A tryptophan on a helix near the C-terminus of the sporulation and cell division protein SsgA is the most distinctive residue of this site. The starting design, a 68-residue minibinder with three helices and a long tail, lay against that ring.

Target: MHEVIAHGVPAALVALGAPEVEACLEYRVDDPYAVSMAFGAGCALGGSSVAWVFARKLLVDGVTTSAGLGDVRVRPYDPEQTVIEFWVDGACAVLLLRTEDIRAFLSATYRAVPLGSEWRRISWDEVLARLTEGQH

Starting design: MSLTERFVEVAEKALKKADPERRKKILKAIELIKELGKYLSDEEIGPEIMKAVEWVRGLYDKPYSYFV

Predicted structure:
Amino acid sequence: MHEVIAHGVPAALVALGAPEVEACLEYRVDDPYAVSMAFGAGCALGGSSVAWVFARKLLVDGVTTSAGLGDVRVRPYDPEQTVIEFWVDGACAVLLLRTEDIRAFLSATYRAVPLGSEWRRISWDEVLARLTEGQH
Amino acid sequence: MSLTERFVEVAEKALKKADPERRKKILKAIELIKELGKYLSDEEIGPEIMKAVEWVRGLYDKPYSYFV
């Protein structure tokens, strides 16, 4: 049995007049360096939805200071909100989340897999898989 | 066998199936971990190995997506 931590949080999609949507933050202990975020209709249960997988450390860094220079960027927006940007093929999705919701999620993940301890959970077969992931 | 030696063995297996861009990253990771392995114990180098692996994977800056 592999522990999964999932938090539903409100998010505002800035590019479309900031409509509020539900985002689902997810962390799997068997992939301890990654988090995922899904949003869209059906909350990933009954409709088409997109999930994004990116580094947990990016969220950890990004709630305090601007983090990421590539296709995922996270930065504080104001004292209460955090911006997450996803860049794909020249398009950008910009989301505002409450920083306290991100911190609560991260705290739950820290209780399951503390920062700095992730390396102890990865087997060598998984190292090989990660080095070959995303190509053919 | 040390963690450094084990990582190099696994990374060399990955090189055999890597495209040119992935090969460049894996080779850089091997170079770094070999150098660190001259100075660090297994306990010290374990985290460094996984930082290199996750850098090769690239999730800090390059997310991927899927339909749920």
């Amino acid at each position: 049995m592999h522990e999964v931590i999932a938090h539903g949080v409100p998010a505002a999609l800035v590019a479309l007049g900031a409509p509020e949507v539900e985002a689902c933050l997810e962390y799997r202990v068997d992939d301890p360096y990654a988090v995922s975020m899904a949003f869209g209709a059906g909350c990933a249960l009954g409709g088409s939805s997109v999930a994004w997988v990116f580094a947990r450390k990016l969220l950890v860094d990004g709630v305090t200071t601007s983090a990421g220079l590539g296709d995922v960027r996270v930065r504080p927006y104001d004292p209460e909100q955090t911006v997450i940007e996803f860049w794909v093929d020249g398009a950008c999705a910009v989301l505002l989340l409450r920083t306290e919701d991100i911190r609560a999620f991260l705290s739950a993940t820290y209780r399951a897999v503390p920062l700095g301890s992730e390396w102890r959970r990865i087997s060598w077969d998984e190292v090989l898989a990660r080095l070959t992931e995303g190509q053919h | 066998m040390s963690l450094t030696e084990r990582f190099v063995e696994v990374a060399e297996k990955a090189l055999k199936k890597a495209d040119p861009e992935r090969r460049k990253k894996i080779l850089k990771a091997i170079e770094l971990i070999k150098e660190l392995g001259k100075y660090l114990s297994d306990e010290e180098i374990g985290p460094e190995i996984m930082k290199a692996v996750e850098w090769v994977r690239g999730l800090y800056d390059k997310p991927y997506s899927y339909f749920v």

None of these binders was made or assayed, so every structure and binding effect is a prediction. Each variant changed binder residues in the template, the best design up to that point, and was compared with it.

## Variant 1

A14F/I26L lowered predicted affinity. On helix 1, Ala14 had touched only target Leu131, whereas phenylalanine also reached Thr132 and Gln135; position 26, on helix 2, lost a marginal contact. Binder Arg6, Phe7 and Val10 all left target Trp124, perhaps because the bulkier residue displaced helix 1.

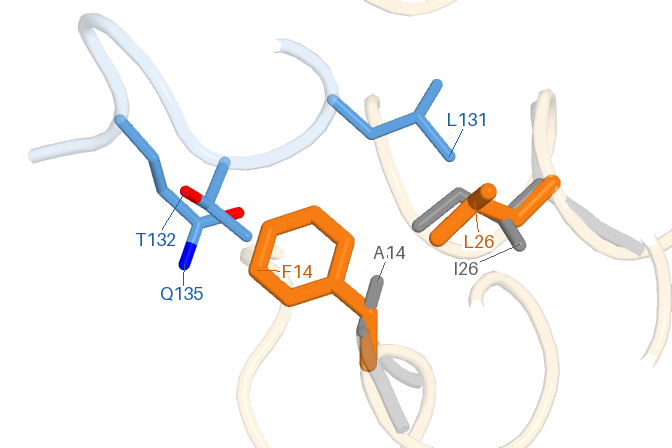
A14F/I26L by target Leu131, Thr132 and Gln135, with the old binder overlaid on the new pose, old side chains gray, new ones orange and target residues blue. Dashes in these pictures mark polar contacts in a single prediction; the text follows the consensus of the predictions, so the two can differ.

## Variant 2

L3F was predicted to bind better and became the template. Both side chains rested against target Trp124 from the start of helix 1, but an aromatic ring probably offered the indole a broader surface.

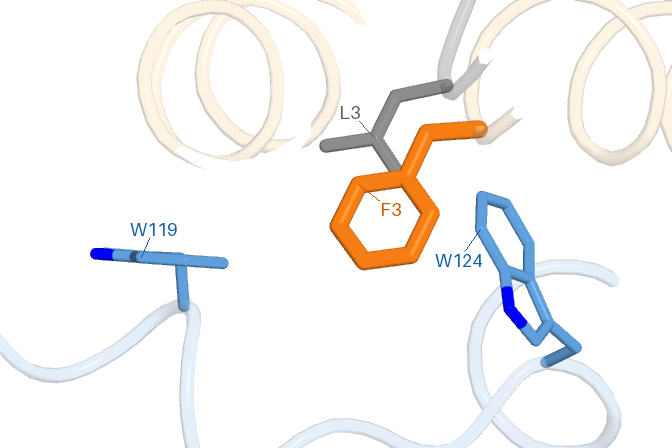
L3F beside target Trp119 and Trp124.

## Variant 3

M50L/E54F, both on helix 3, was expected to be a weaker binder. Leu50 lost methionine's contact with target Trp119. The new phenylalanine reached target Ala34, Phe54 and Ala55 but gave up glutamate's salt bridge to Arg130, and the pose shifted. Either loss could have mattered.

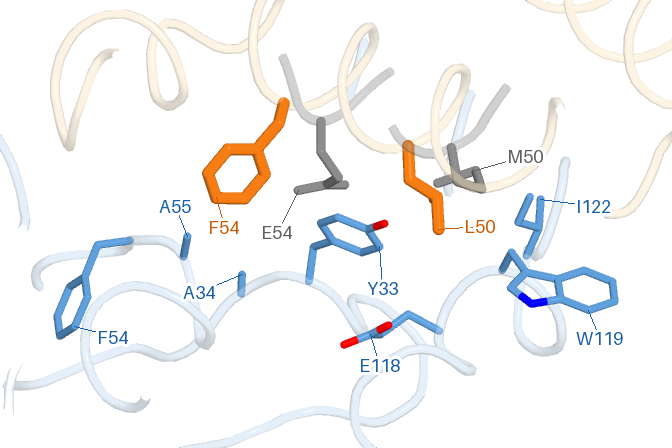
M50L/E54F with target residues including Tyr33, Phe54, Trp119 and Ile122.

## Variant 4

With R22L/E54W, predicted affinity was far lower. No reliable pose emerged. Arg22, on helix 2, had hydrogen-bonded to the backbone of target Leu131 and Glu133, which leucine's side chain cannot do, and tryptophan could not replace Glu54's salt bridge.

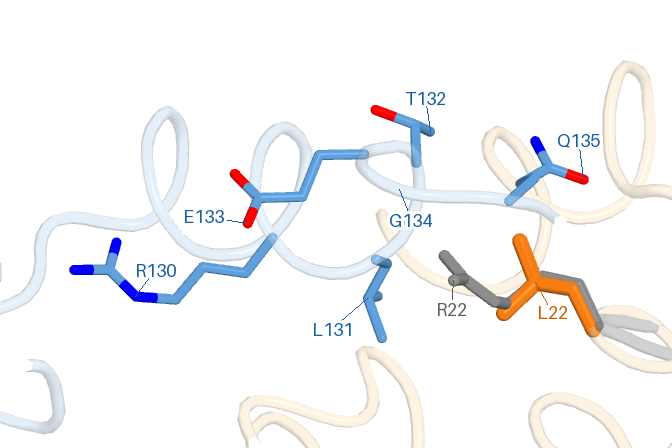
R22L near target Leu131 and Glu133, laid onto the template's pose.

## Variant 5

A18Y/S65D raised predicted affinity, and both changes were carried forward. Ala18, in a loop, had grazed target Gln135, and Ser65, in the tail, had touched Trp52; neither replacement made a lasting contact. The tail rearranged, with binder Tyr60 meeting target Tyr33 and binder Asp61 hydrogen-bonding to the backbone of target Leu69. This may have helped, although other backbone bonds were lost.

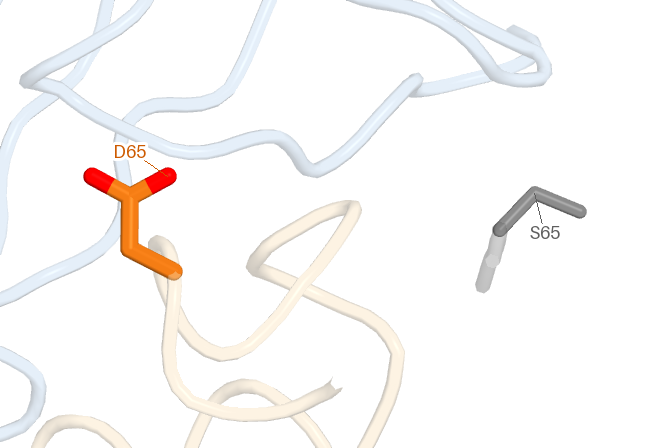
S65D, with the old binder overlaid on the new pose and no target residue close enough to draw.

## Variant 6

F7L was predicted to bind far worse. Phe7, on helix 1, had lain against target Trp124 and Val127, and with leucine the complex could not be placed confidently. The smaller side chain presumably underfilled this hydrophobic patch.

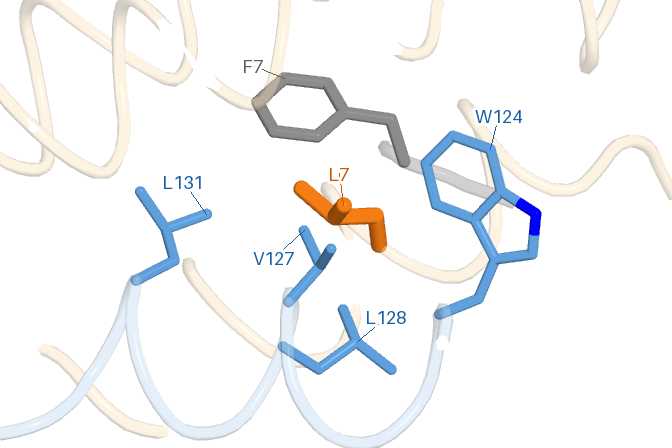
F7L among target Trp124, Val127, Leu128 and Leu131.

## Variant 7

K13L/F67Y was expected to be a stronger binder and took over as the template. Position 13, on helix 1, only brushed target Leu128 before and after, while tail position 67 had no stable contact as either residue. The contacts did not explain the gain.

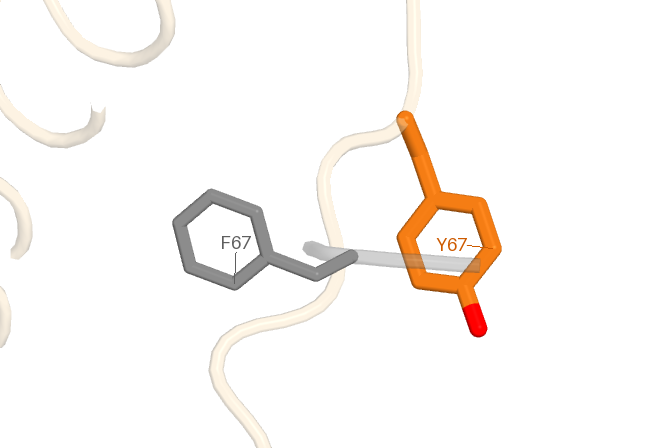
F67Y, with the old binder overlaid on the new pose and no target residue nearby.

## Variant 8

Predicted affinity was much lower for Y18V. Unlike tyrosine, valine touched target Thr132 and Gln135, but the pose moved: binder Pro47 and Met50 left target Trp119, and binder Glu43 lost its salt bridge to Arg120. Tyr18 may have supported the binding geometry indirectly.

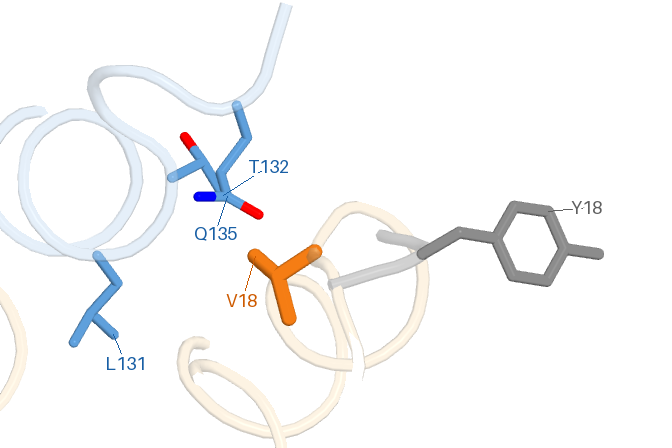
Y18V near target Leu131, Thr132 and Gln135, with the old binder overlaid on the new pose.

## Variant 9

F7V was expected to be a much weaker binder. As with leucine, no dependable pose remained, which suggested that the patch at target Trp124 and Val127 needed the ring's size or shape as well as its hydrophobicity.

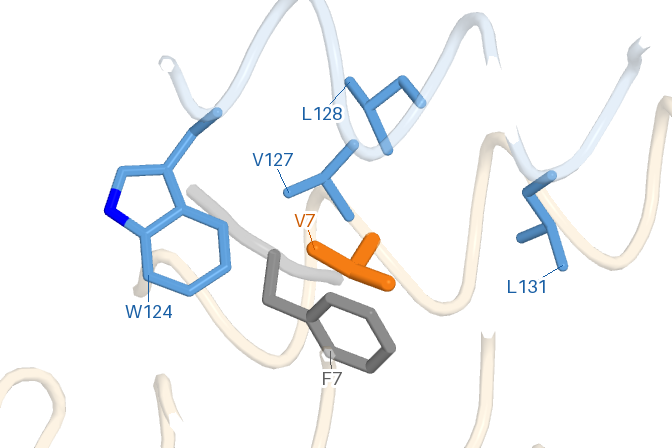
F7V facing target Trp124, Val127, Leu128 and Leu131.

## Variant 10

For A14V/R22Y, predicted affinity fell sharply. Val14 still touched target Leu131, and Tyr22 kept the hydrogen bond to that residue's backbone but lost the one to Glu133. The binder shifted, taking Phe7 off target Trp124 and Val127. Neither change could be blamed alone.

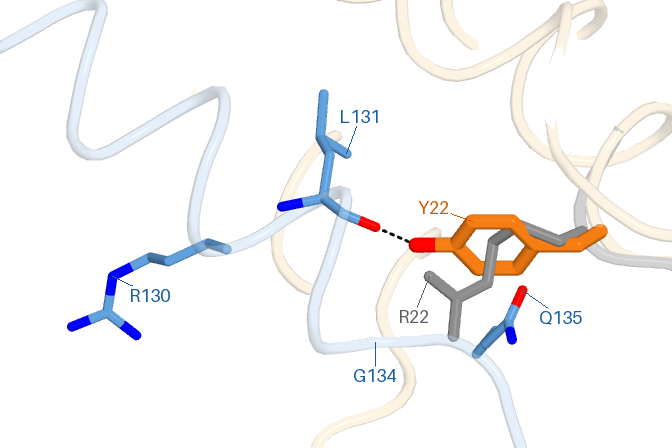
R22Y by target Leu131 and Gly134, with the old binder overlaid on the new pose.

## Variant 11

Y60W was predicted to bind much worse. Both rings, early in the tail, touched target Tyr33 and Ala55, and binder Arg57 merely lost its packing against target Glu133. So small a difference left the drop largely unexplained.

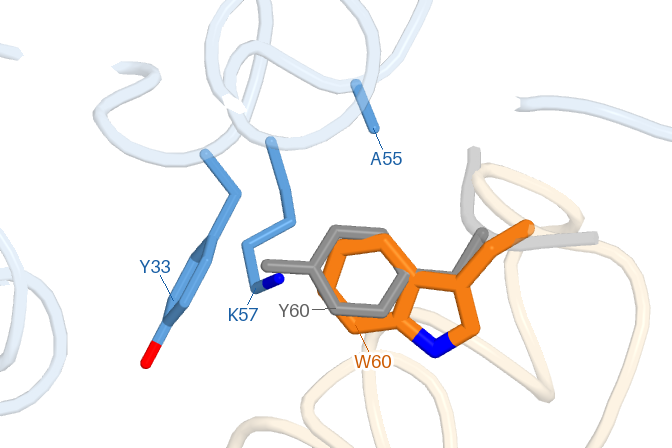
Y60W beside target Tyr33, Ala55 and Lys57.

## Variant 12

L13K/V68Q gave far lower predicted affinity. The restored lysine leaned more fully on target Leu128, while the terminal residue stayed unengaged. Binder Phe7 lost target Val127, a possible cause, though the paired changes prevented attribution to position 13.

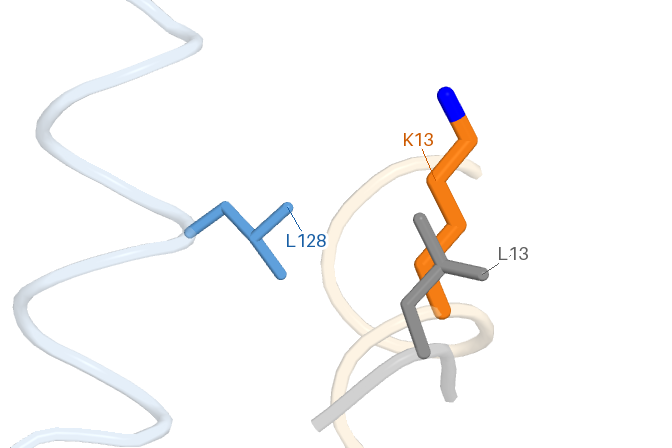
L13K next to target Leu128.

## Variant 13

R57Q was expected to be a far weaker binder. Arg57, on helix 3, had formed salt bridges with target Asp31 and Glu133 despite the nearby positive charge of Arg130. Glutamine hydrogen-bonded to Glu133, but the pose slid, losing contacts with target Trp119 and Arg120. The charge probably anchored this end of the helix.

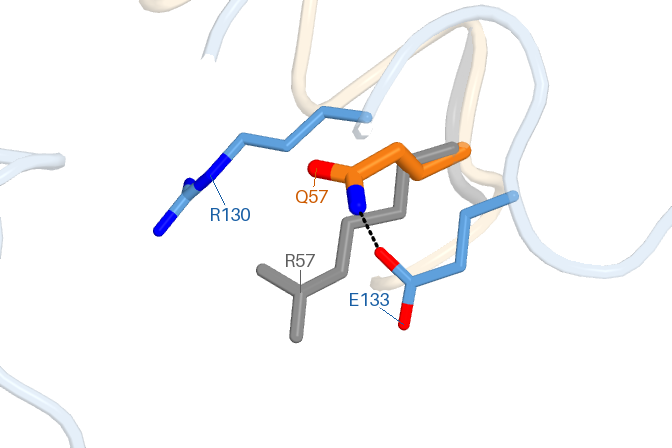
R57Q by target Arg130 and Glu133, with the old binder overlaid on the new pose.

## Variant 14

F3L/L27E was predicted to bind worse. In this template Phe3 spanned target Trp119 and Trp124, whereas leucine reached only Trp124. Position 27, on helix 2, had no persistent contact either way. The result agreed with variant 2, although Glu27 may have contributed.

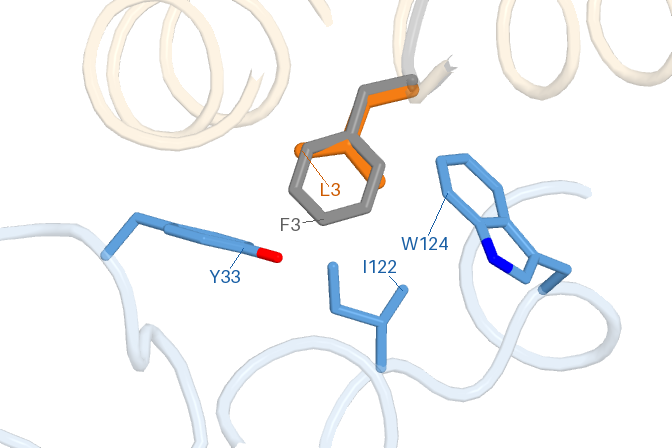
F3L near target Tyr33, Ile122 and Trp124, with the old binder overlaid on the new pose.

## Variant 15

D19K/E43T lowered predicted affinity greatly. The complex no longer had a well-defined pose. Loop residue Asp19 had been free of regular contacts, but Glu43, on helix 3, had lain against target Trp119 and paired with Arg120. Short, neutral threonine was the likelier cause, though it was not tried alone.

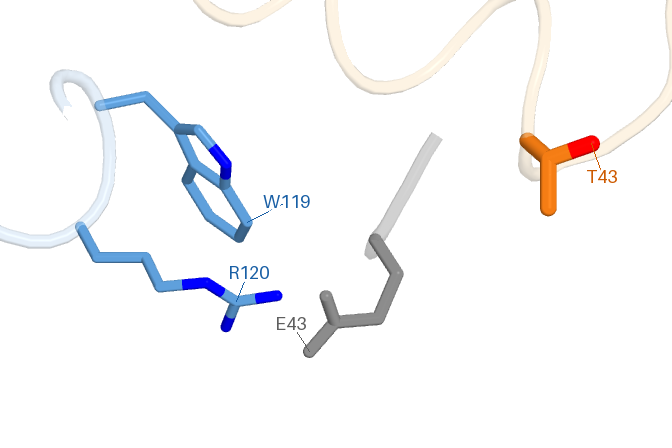
E43T near target Trp119 and Arg120, laid onto the template's pose.

## Variant 16

With R6D, the design was predicted to bind far worse. Both residues touched target Trp124 from helix 1, so the contacts explained little. Arginine's long, cationic side chain plausibly suited the electron-rich indole better than a short carboxylate.

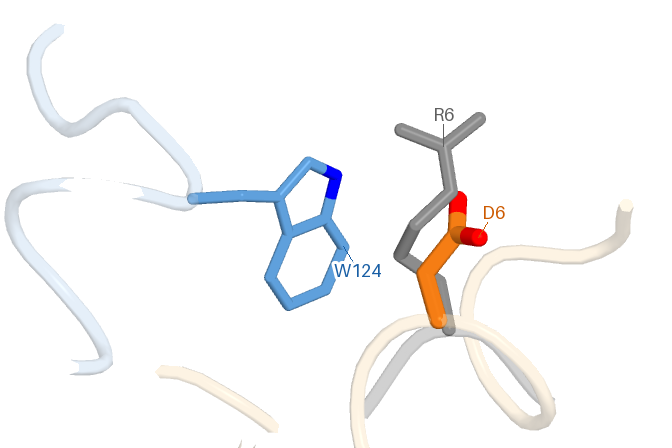
R6D against target Trp124.

## Variant 17

Predicted affinity was far lower for L59E. Leu59, just beyond helix 3, had nestled among target Tyr33, Ala34, Val53, Phe54 and Ala55. Glutamate held none of these contacts and the binder shifted, probably because a charge was poorly tolerated on that nonpolar surface.

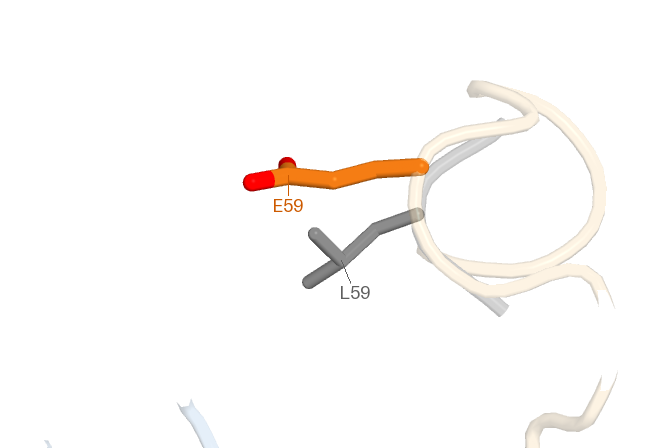
L59E, with the old binder overlaid on the new pose and no target residue within drawing range.

## Final design

The best design was variant 7, carrying L3F/K13L/A18Y/S65D/F67Y. It was predicted to bind far better than the start, with a confidently modelled interface.

Final sequence: MSFTERFVEVAELALKKYDPERRKKILKAIELIKELGKYLSDEEIGPEIMKAVEWVRGLYDKPYDYYV

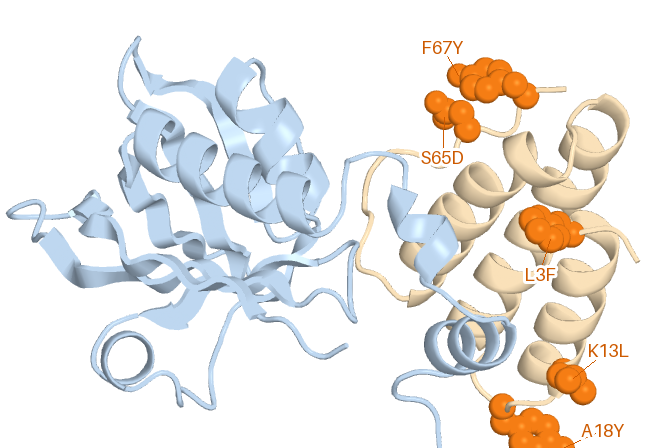
The final complex, with the target pale blue, the binder pale orange and side chains that differ from the start as orange spheres.

## What the predictions favored

The predictions favored hydrophobic cover for the target helix bearing Trp124, Val127 and Leu131. The binder supplied phenylalanines at 3 and 7, with Arg6 beside the indole and Val10, Ala14, Ile49, Val53 and Val56 filling in. Binder Met50 spanned target Tyr33 and Trp119, while binder Leu59 and Tyr60 covered the surface around target Tyr33 and Ala55.

Around that core, they favored complementary charges: binder Glu43 for target Arg120, Glu54 for Arg130, and Arg57 for Asp31 and Glu133, with binder Arg22 donating hydrogen bonds to the target backbone. Only the need for Arg57 was isolated; the others changed in pairs, as did Ala14 and Met50.

Single changes argued against smaller aliphatic residues at binder position 7, acids at 6 or 59, glutamine at 57, tryptophan at 60, and valine in place of Tyr18. New contacts were not worth having when the binder slipped off target Trp119 or Trp124 to make them.